# Design review: a minibinder for a flavodoxin-like fold protein

The target is a flavodoxin-like fold domain-containing protein from Bacillales.

Target sequence: MNMAKVLYITAHPHDETVSYSMATAKAFIESYKEANPSDEVVHIDLYKENIPHIDADVFAGWGKLQSGAGFDTLSAEEQAKVARLNELSDQFVSADKYVFVSPLWNFSFPPVLKAYIDSVAVAGKTFKYTEQGPVGLLTDKKKLSHPSTWRILL

Starting binder sequence: QIFVFPLVAFRLEVLLPGGLLNIEISGNIVIIAFEEPDGDPKPNYTEEEAKELKELVKKVTEEFSKQ

All structures and binding effects described here were computed, not measured in a laboratory.

## 1. F34->I

With the swap F34->I, predicted binding went down. On the binder's third strand, isoleucine kept the backbone hydrogen bonds to target S102 and L104 and touched S21 as well as Y20. However, the binder shifted, and its D40 lost contact with target H12 and S19. Branching so close to the backbone may have disturbed the adjoining loop. The starting design remained the parent sequence.

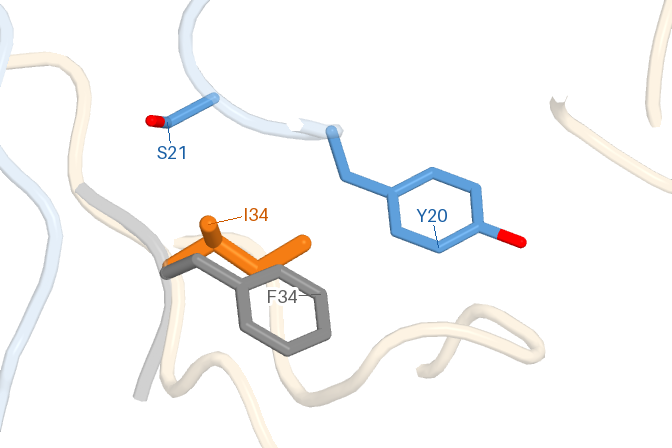
F34->I beside target Y20 and S21, with the old side chain in gray, the new one in orange and target residues in blue. Dashes in these pictures mark polar contacts in a single prediction; the description keeps to bonds found in a majority of the models.

## 2. I31->V and S65->E

When introduced together, I31->V and S65->E greatly impaired predicted binding. Binder position 31, on the third strand, only grazed target F100 with either side chain. In the helix, E65 kept serine's hydrogen bond to target N36 and also rested against that residue. Elsewhere, binder V30 lost target F28, and binder N44 lost its backbone bond to Y20. Neither swap could be blamed alone, and both were dropped.

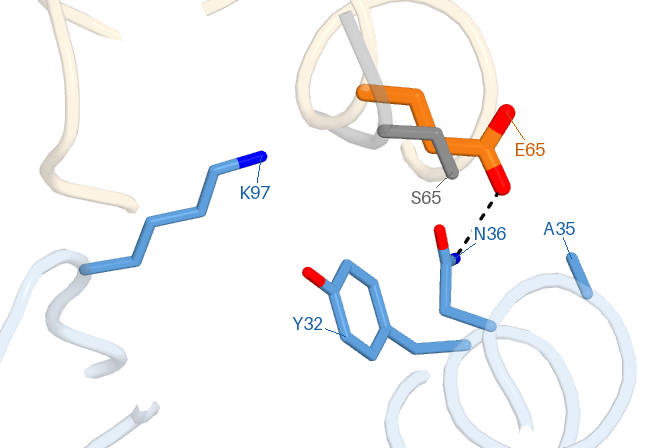
S65->E with target Y32, A35, N36 and K97.

## 3. L7->W and K42->Y

With L7->W and K42->Y in place, modelled binding was weaker than for the parent sequence. Both sat in binder loops. Position 7 had no lasting contact with the target before or after, while Y42 kept lysine's contact with target V18 and added T17. The contacts did not explain the decline, and the pair was set aside.

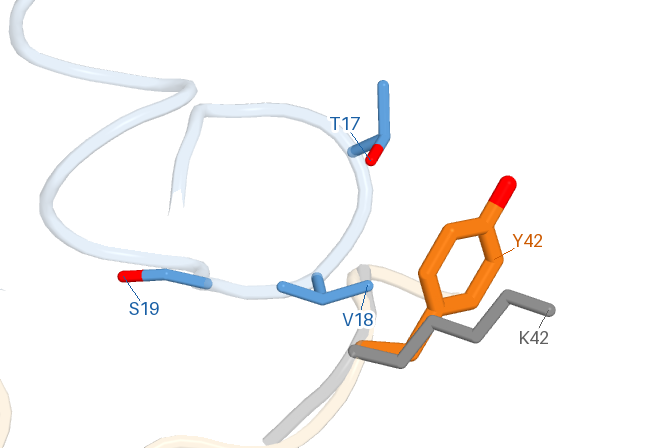
K42->Y near target T17, V18 and S19.

## 4. F3->N, G39->I and D40->Y

The predicted effect of F3->N, G39->I and D40->Y on binding was favorable. Near the binder's N-terminus, N3 gave up phenylalanine's contact with target W150. In the loop after the third strand, G39 had only brushed target W105, whereas I39 lay against H14. Binder D40 had hydrogen-bonded to target S19, S21 and the Y20–S21 backbone; Y40 instead leaned on Y20 and paired its backbone with V18.

The binder settled differently, and its D38 took over the polar site that D40 had left. Binder E36, P37 and D38 also gained hydrogen bonds to target N106, W105 and H12, respectively. The rearranged loop plausibly added packing without sacrificing its aspartate anchor, though no swap was isolated. This became the parent sequence.

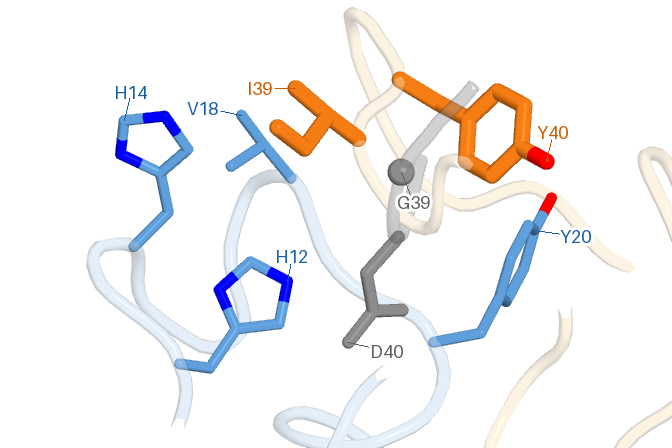
D40->Y and G39->I with target H12, H14, V18 and Y20, the old binder overlaid on the new pose.

## 5. I31->V and D38->L

Modelled with the target, the I31->V and D38->L variant appeared to be a much weaker binder. On the third strand, V31 met target W150, where isoleucine had skimmed F100. Loop residue L38 could not make aspartate's side-chain hydrogen bonds to target S19, S21 and the nearby backbone, and moved to W105. As the binder shifted, its E36 bonded to target H12, S19 and S21, suggesting that this site attracts a carboxylate. Either swap could have contributed to the loss, and neither was kept.

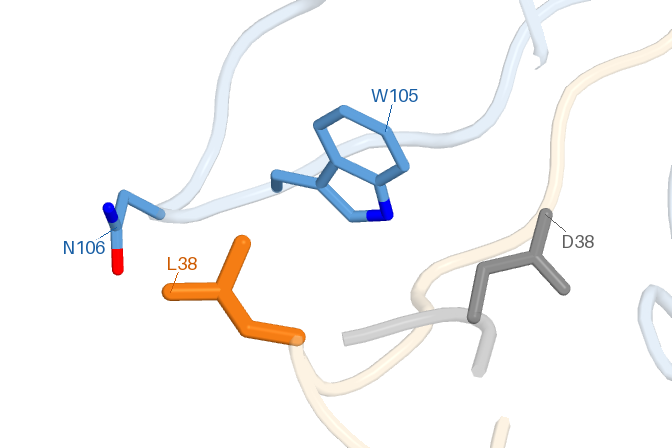
D38->L with target W105 and N106, the old binder overlaid on the new pose.

## 6. Y45->F

On making Y45->F, computed binding dropped. This binder loop residue lay against target Y20 with either ring. The missing hydroxyl may have mattered for solvation or loop shape, but the contacts offered no explanation. Tyrosine stayed.

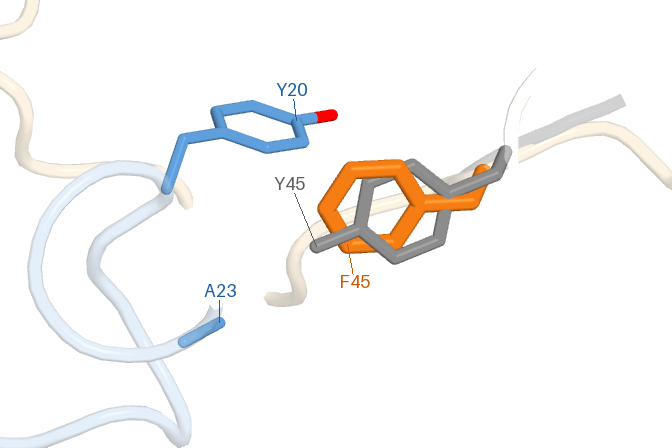
Y45->F beside target Y20 and A23.

## 7. K42->P

Introducing K42->P into the binder impaired predicted binding. Lysine at this loop position had only grazed target T17, and proline made similarly faint contact with T17 and V18. Nearby, binder Y40 lost its packing against target Y20. Proline's restricted backbone may have pulled the loop out of its preferred shape, and lysine was retained.

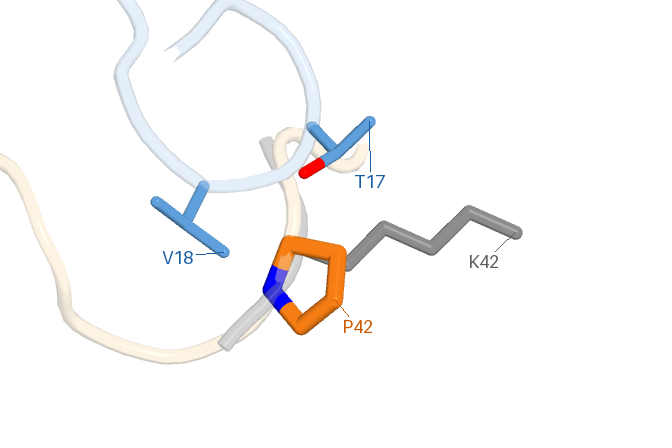
K42->P near target T17 and V18.

## 8. F34->I

With F34->I in place, now on the background from step 4, predicted binding was far weaker than for the parent sequence. Isoleucine preserved the strand's backbone bonds and its contact with target S21, but no longer reached Y20. Binder A33 lost target L104, and binder E36 lost W105 and N106. As in step 1, a short, branched side chain seemed to unsettle its neighbors, and it was discarded.

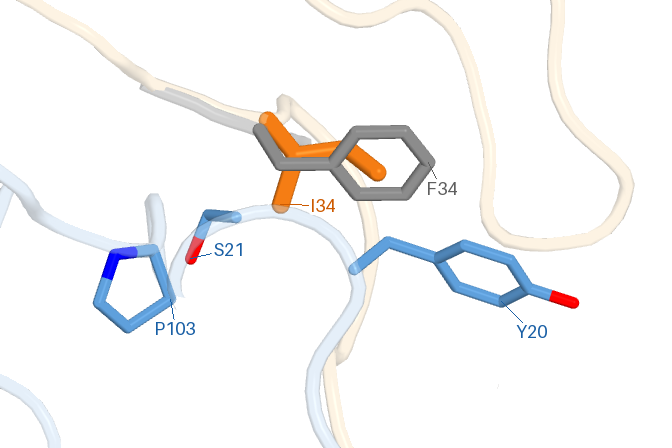
F34->I with target Y20, S21 and P103.

## 9. A33->L and K42->L

The computed effect of A33->L and K42->L on binding was detrimental. On the third strand, L33 extended alanine's contact with target L104 to S102 and F109. In the loop, L42 turned a faint touch on target T17 into packing and a backbone hydrogen bond. Yet the binder moved: its F34 lost target S21, and its E36 lost W105 and N106. Those losses may have outweighed the local gains, and the parent sequence stood.

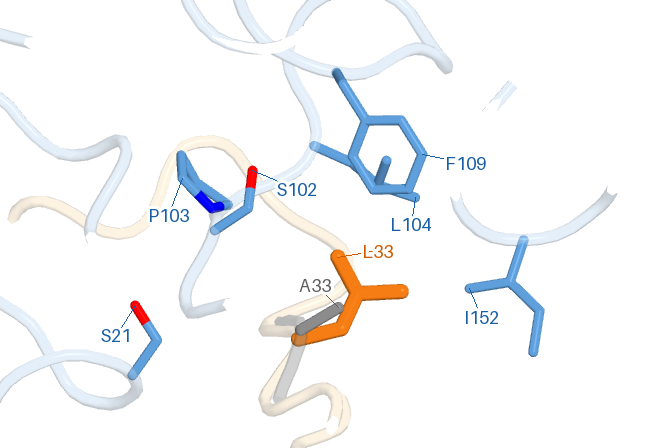
A33->L among target S21, S102, P103, L104, F109 and I152.

## 10. L16->Y and L21->Y

The L16->Y and L21->Y variant looked like a far weaker binder in the modelled complex. On the binder's first and second strands, L16 had rested on target Y20 and L21 on T24. Y16 made no consistent contact, and Y21 scarcely reached T24. The binder shifted, and its E36 and P37 lost their hold on target W105 and N106. One or both rings were probably too bulky beside this target helix, so the leucines remained.

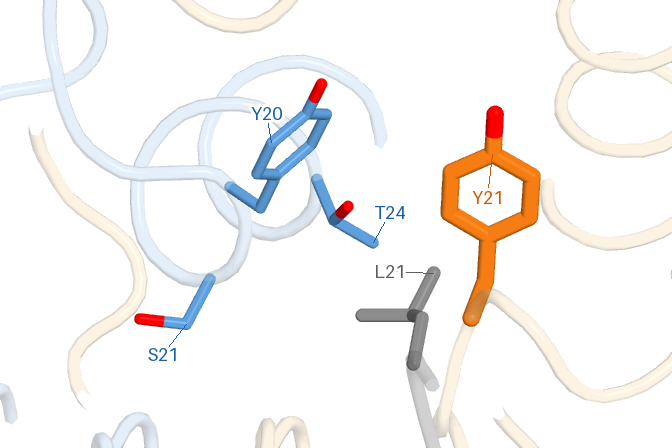
L21->Y with target Y20, S21 and T24.

## 11. F34->M and S65->P

After F34->M and S65->P, predicted binding fell sharply. On the third strand, M34 reproduced phenylalanine's contacts with target Y20 and S21, along with its backbone bonds. In the helix, P65 lost serine's hydrogen bond to target N36 and only brushed K97. Binder F64 also lost target V6, and binder P43 lost Y20. Proline distorting the end of the helix was a plausible cause, but it was not tested alone. Both swaps were dropped.

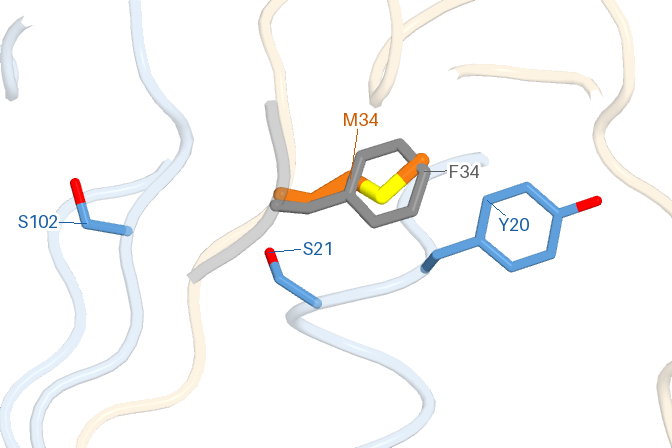
F34->M beside target Y20, S21 and S102.

## 12. T61->Y

When introduced into the binder's helix, T61->Y severely impaired modelled binding. Threonine had sat against target S31 and hydrogen-bonded to it. Tyrosine instead reached F28, Y32 and A35 and bonded to N36. Meanwhile, binder V30 and I32 lost target F28, and binder F64 lost V6. The large ring apparently made its contacts at the expense of the existing hydrophobic core, and threonine was kept.

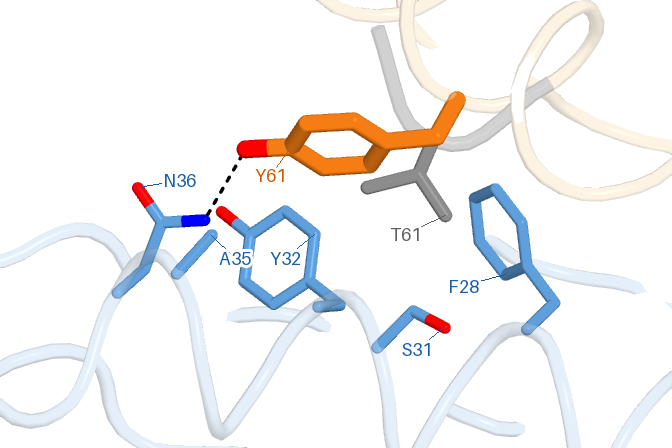
T61->Y with target F28, S31, Y32, A35 and N36.

## 13. I32->L, I39->L and V57->A

With I32->L, I39->L and V57->A in place, computed binding was much weaker than for the parent sequence. On the third strand, L32 kept target A25 and F28 but traded S21 and T24 for V101. Loop residue L39 loosened the contact with target H14, and helix residue A57 kept A27 but lost F28. The binder also shifted. Poorer packing along the target helix may have been responsible, though the swaps could not be separated. None was carried forward.

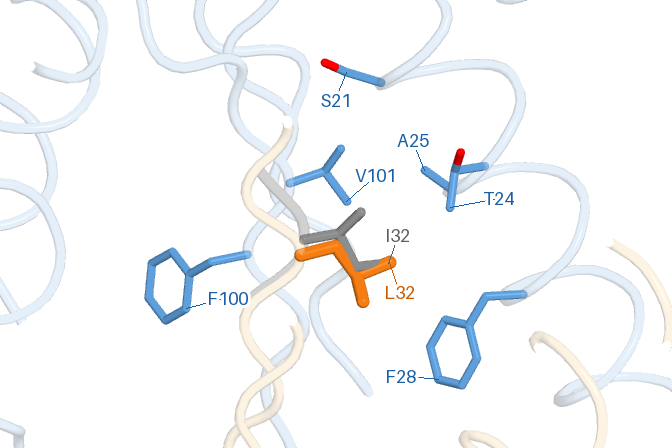
I32->L among target S21, T24, A25, F28, F100 and V101.

## 14. S26->G, N44->K and V57->I

The predicted effect of S26->G, N44->K and V57->I on binding was unfavorable. Position 26, on the binder's second strand, made no stable target contact either way. Loop residue K44 kept the backbone bond to target Y20, and helix residue I57 still met A27 and F28. The contacts left the result unexplained, although glycine can destabilize a strand. The parent sequence was unchanged.

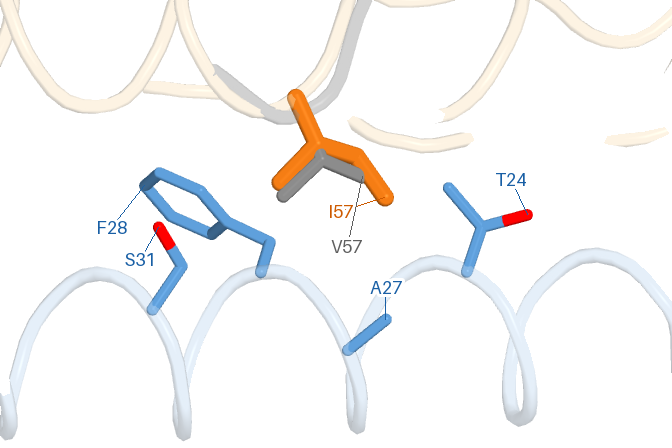
V57->I with target T24, A27, F28 and S31.

## 15. F5->L, I39->V and Y40->R

In the modelled complex, the F5->L, I39->V and Y40->R variant seemed a far weaker binder. All were binder loop swaps. L5 lost phenylalanine's contacts with target K143 and L144, and V39 left H14 and only skimmed V18. R40 still lay against target Y20 but lacked the backbone bond to V18. Binder P37 also lost its bond to target W105. The damage may have accumulated across these sites, and all the swaps were discarded.

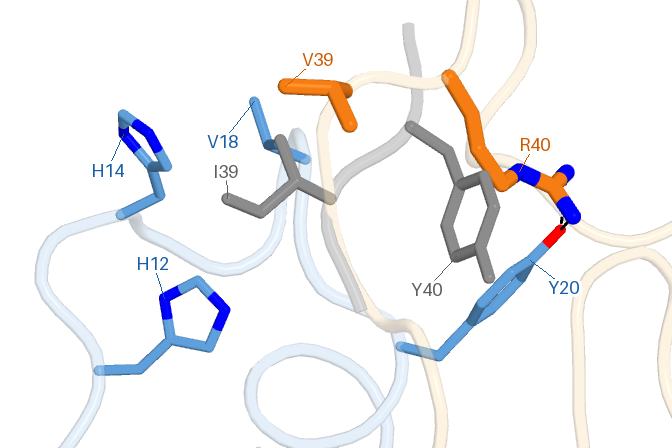
Y40->R and I39->V with target H12, H14, V18 and Y20.

## 16. P43->V

With P43->V, predicted binding went up. Proline at this binder loop position had lain along target T17, V18, S19 and Y20. Valine kept those contacts, reached A23 and formed a backbone hydrogen bond with T17. Unlike proline, valine has a backbone NH to donate, which probably helped secure the loop while its compact side chain preserved the fit. This became the parent sequence.

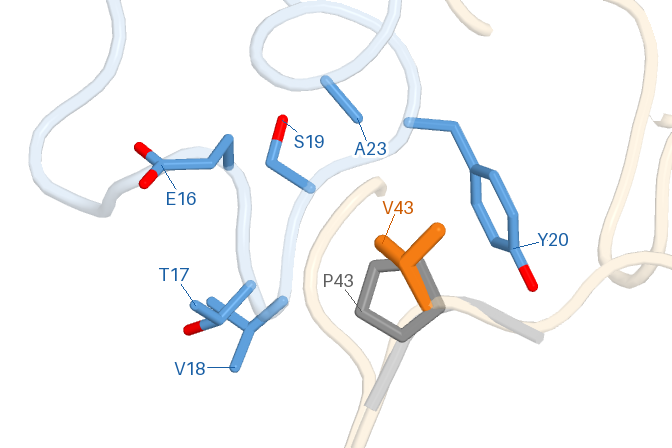
P43->V with target E16, T17, V18, S19, Y20 and A23.

## 17. A33->Y and F34->K

Introduced together on the binder's third strand, A33->Y and F34->K improved predicted binding. Y33 kept alanine's contact with target L104 and added F109, a hydrophobic surface suited to an aromatic ring. K34 retained the contacts with target Y20 and S21, presumably through its long aliphatic stem, as well as the backbone bonds to S102 and L104. Binder I39 lost target H14. Neither swap could take sole credit, and both entered the parent sequence.

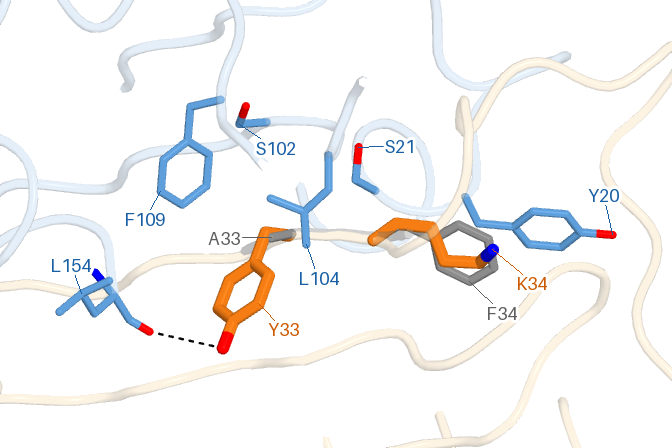
F34->K and A33->Y with target Y20, S21, S102, L104, F109 and L154.

## 18. N28->E

With N28->E in place, computed binding was about the same as for the parent sequence. In the binder loop before the third strand, glutamate kept the contact with target K97 and the backbone pairing with Y98, but lost asparagine's hydrogen bond to the D96 backbone. That bond seemed either to contribute little or to be offset by placing an acid near K97. Asparagine was retained.

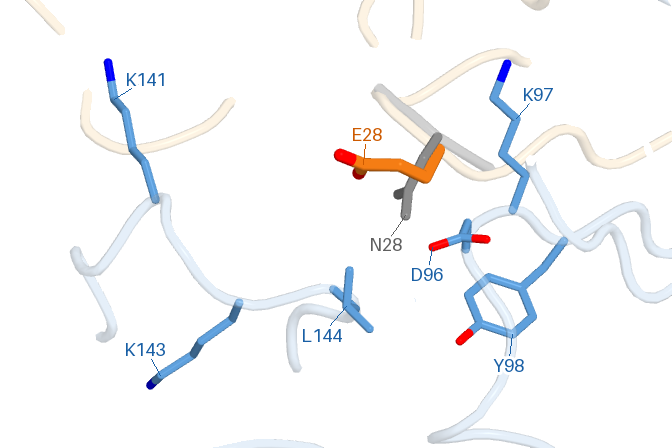
N28->E with target D96, K97, Y98, K141, K143 and L144.

## The final design and what the target wants

The best design came from step 17 and carried F3->N, A33->Y, F34->K, G39->I, D40->Y and P43->V. It was predicted to bind far better than the starting design, with a confidently modelled interface.

Final binder sequence: QINVFPLVAFRLEVLLPGGLLNIEISGNIVIIYKEEPDIYPKVNYTEEEAKELKELVKKVTEEFSKQ

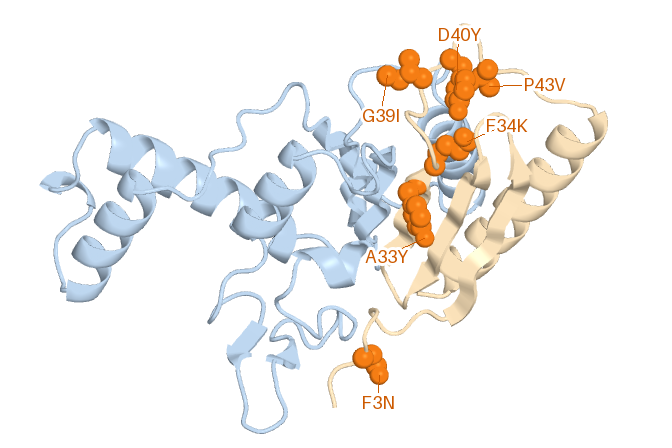
The whole final complex, with the target in pale blue, the binder in pale orange and side chains that differ from the start as orange spheres.

The predictions favored a binder that paired its backbone, through positions 28, 30, 32 and 34, with target Y98, F100, S102 and L104. Binder V30, I32, V57, V60 and F64 supplied hydrophobic packing around target F28, while L16 and L21 covered Y20 and T24. Small polar residues at binder positions 61 and 65 hydrogen-bonded to target S31 and N36. Tyrosine at 33, against target L104 and F109, was favored together with a long, unbranched lysine at 34.

In the binder's loop, the models favored a carboxylate, finally D38, at the target's S19–S21 site. They also favored tyrosines at 40 and 45 against target Y20, and a compact residue with a free backbone NH at 43.

The clearest swaps to avoid, each predicted to hurt on its own, were isoleucine at 34, proline at 42, phenylalanine at 45 and tyrosine at 61. Valine at 31, leucine at 38, tyrosines at 16 and 21, and proline at 65 were disfavored only in combinations. Extra contacts at a swapped residue often came with losses elsewhere, so the predictions favored additions that preserved the strand pairing, the F28 core and the loop's polar anchor.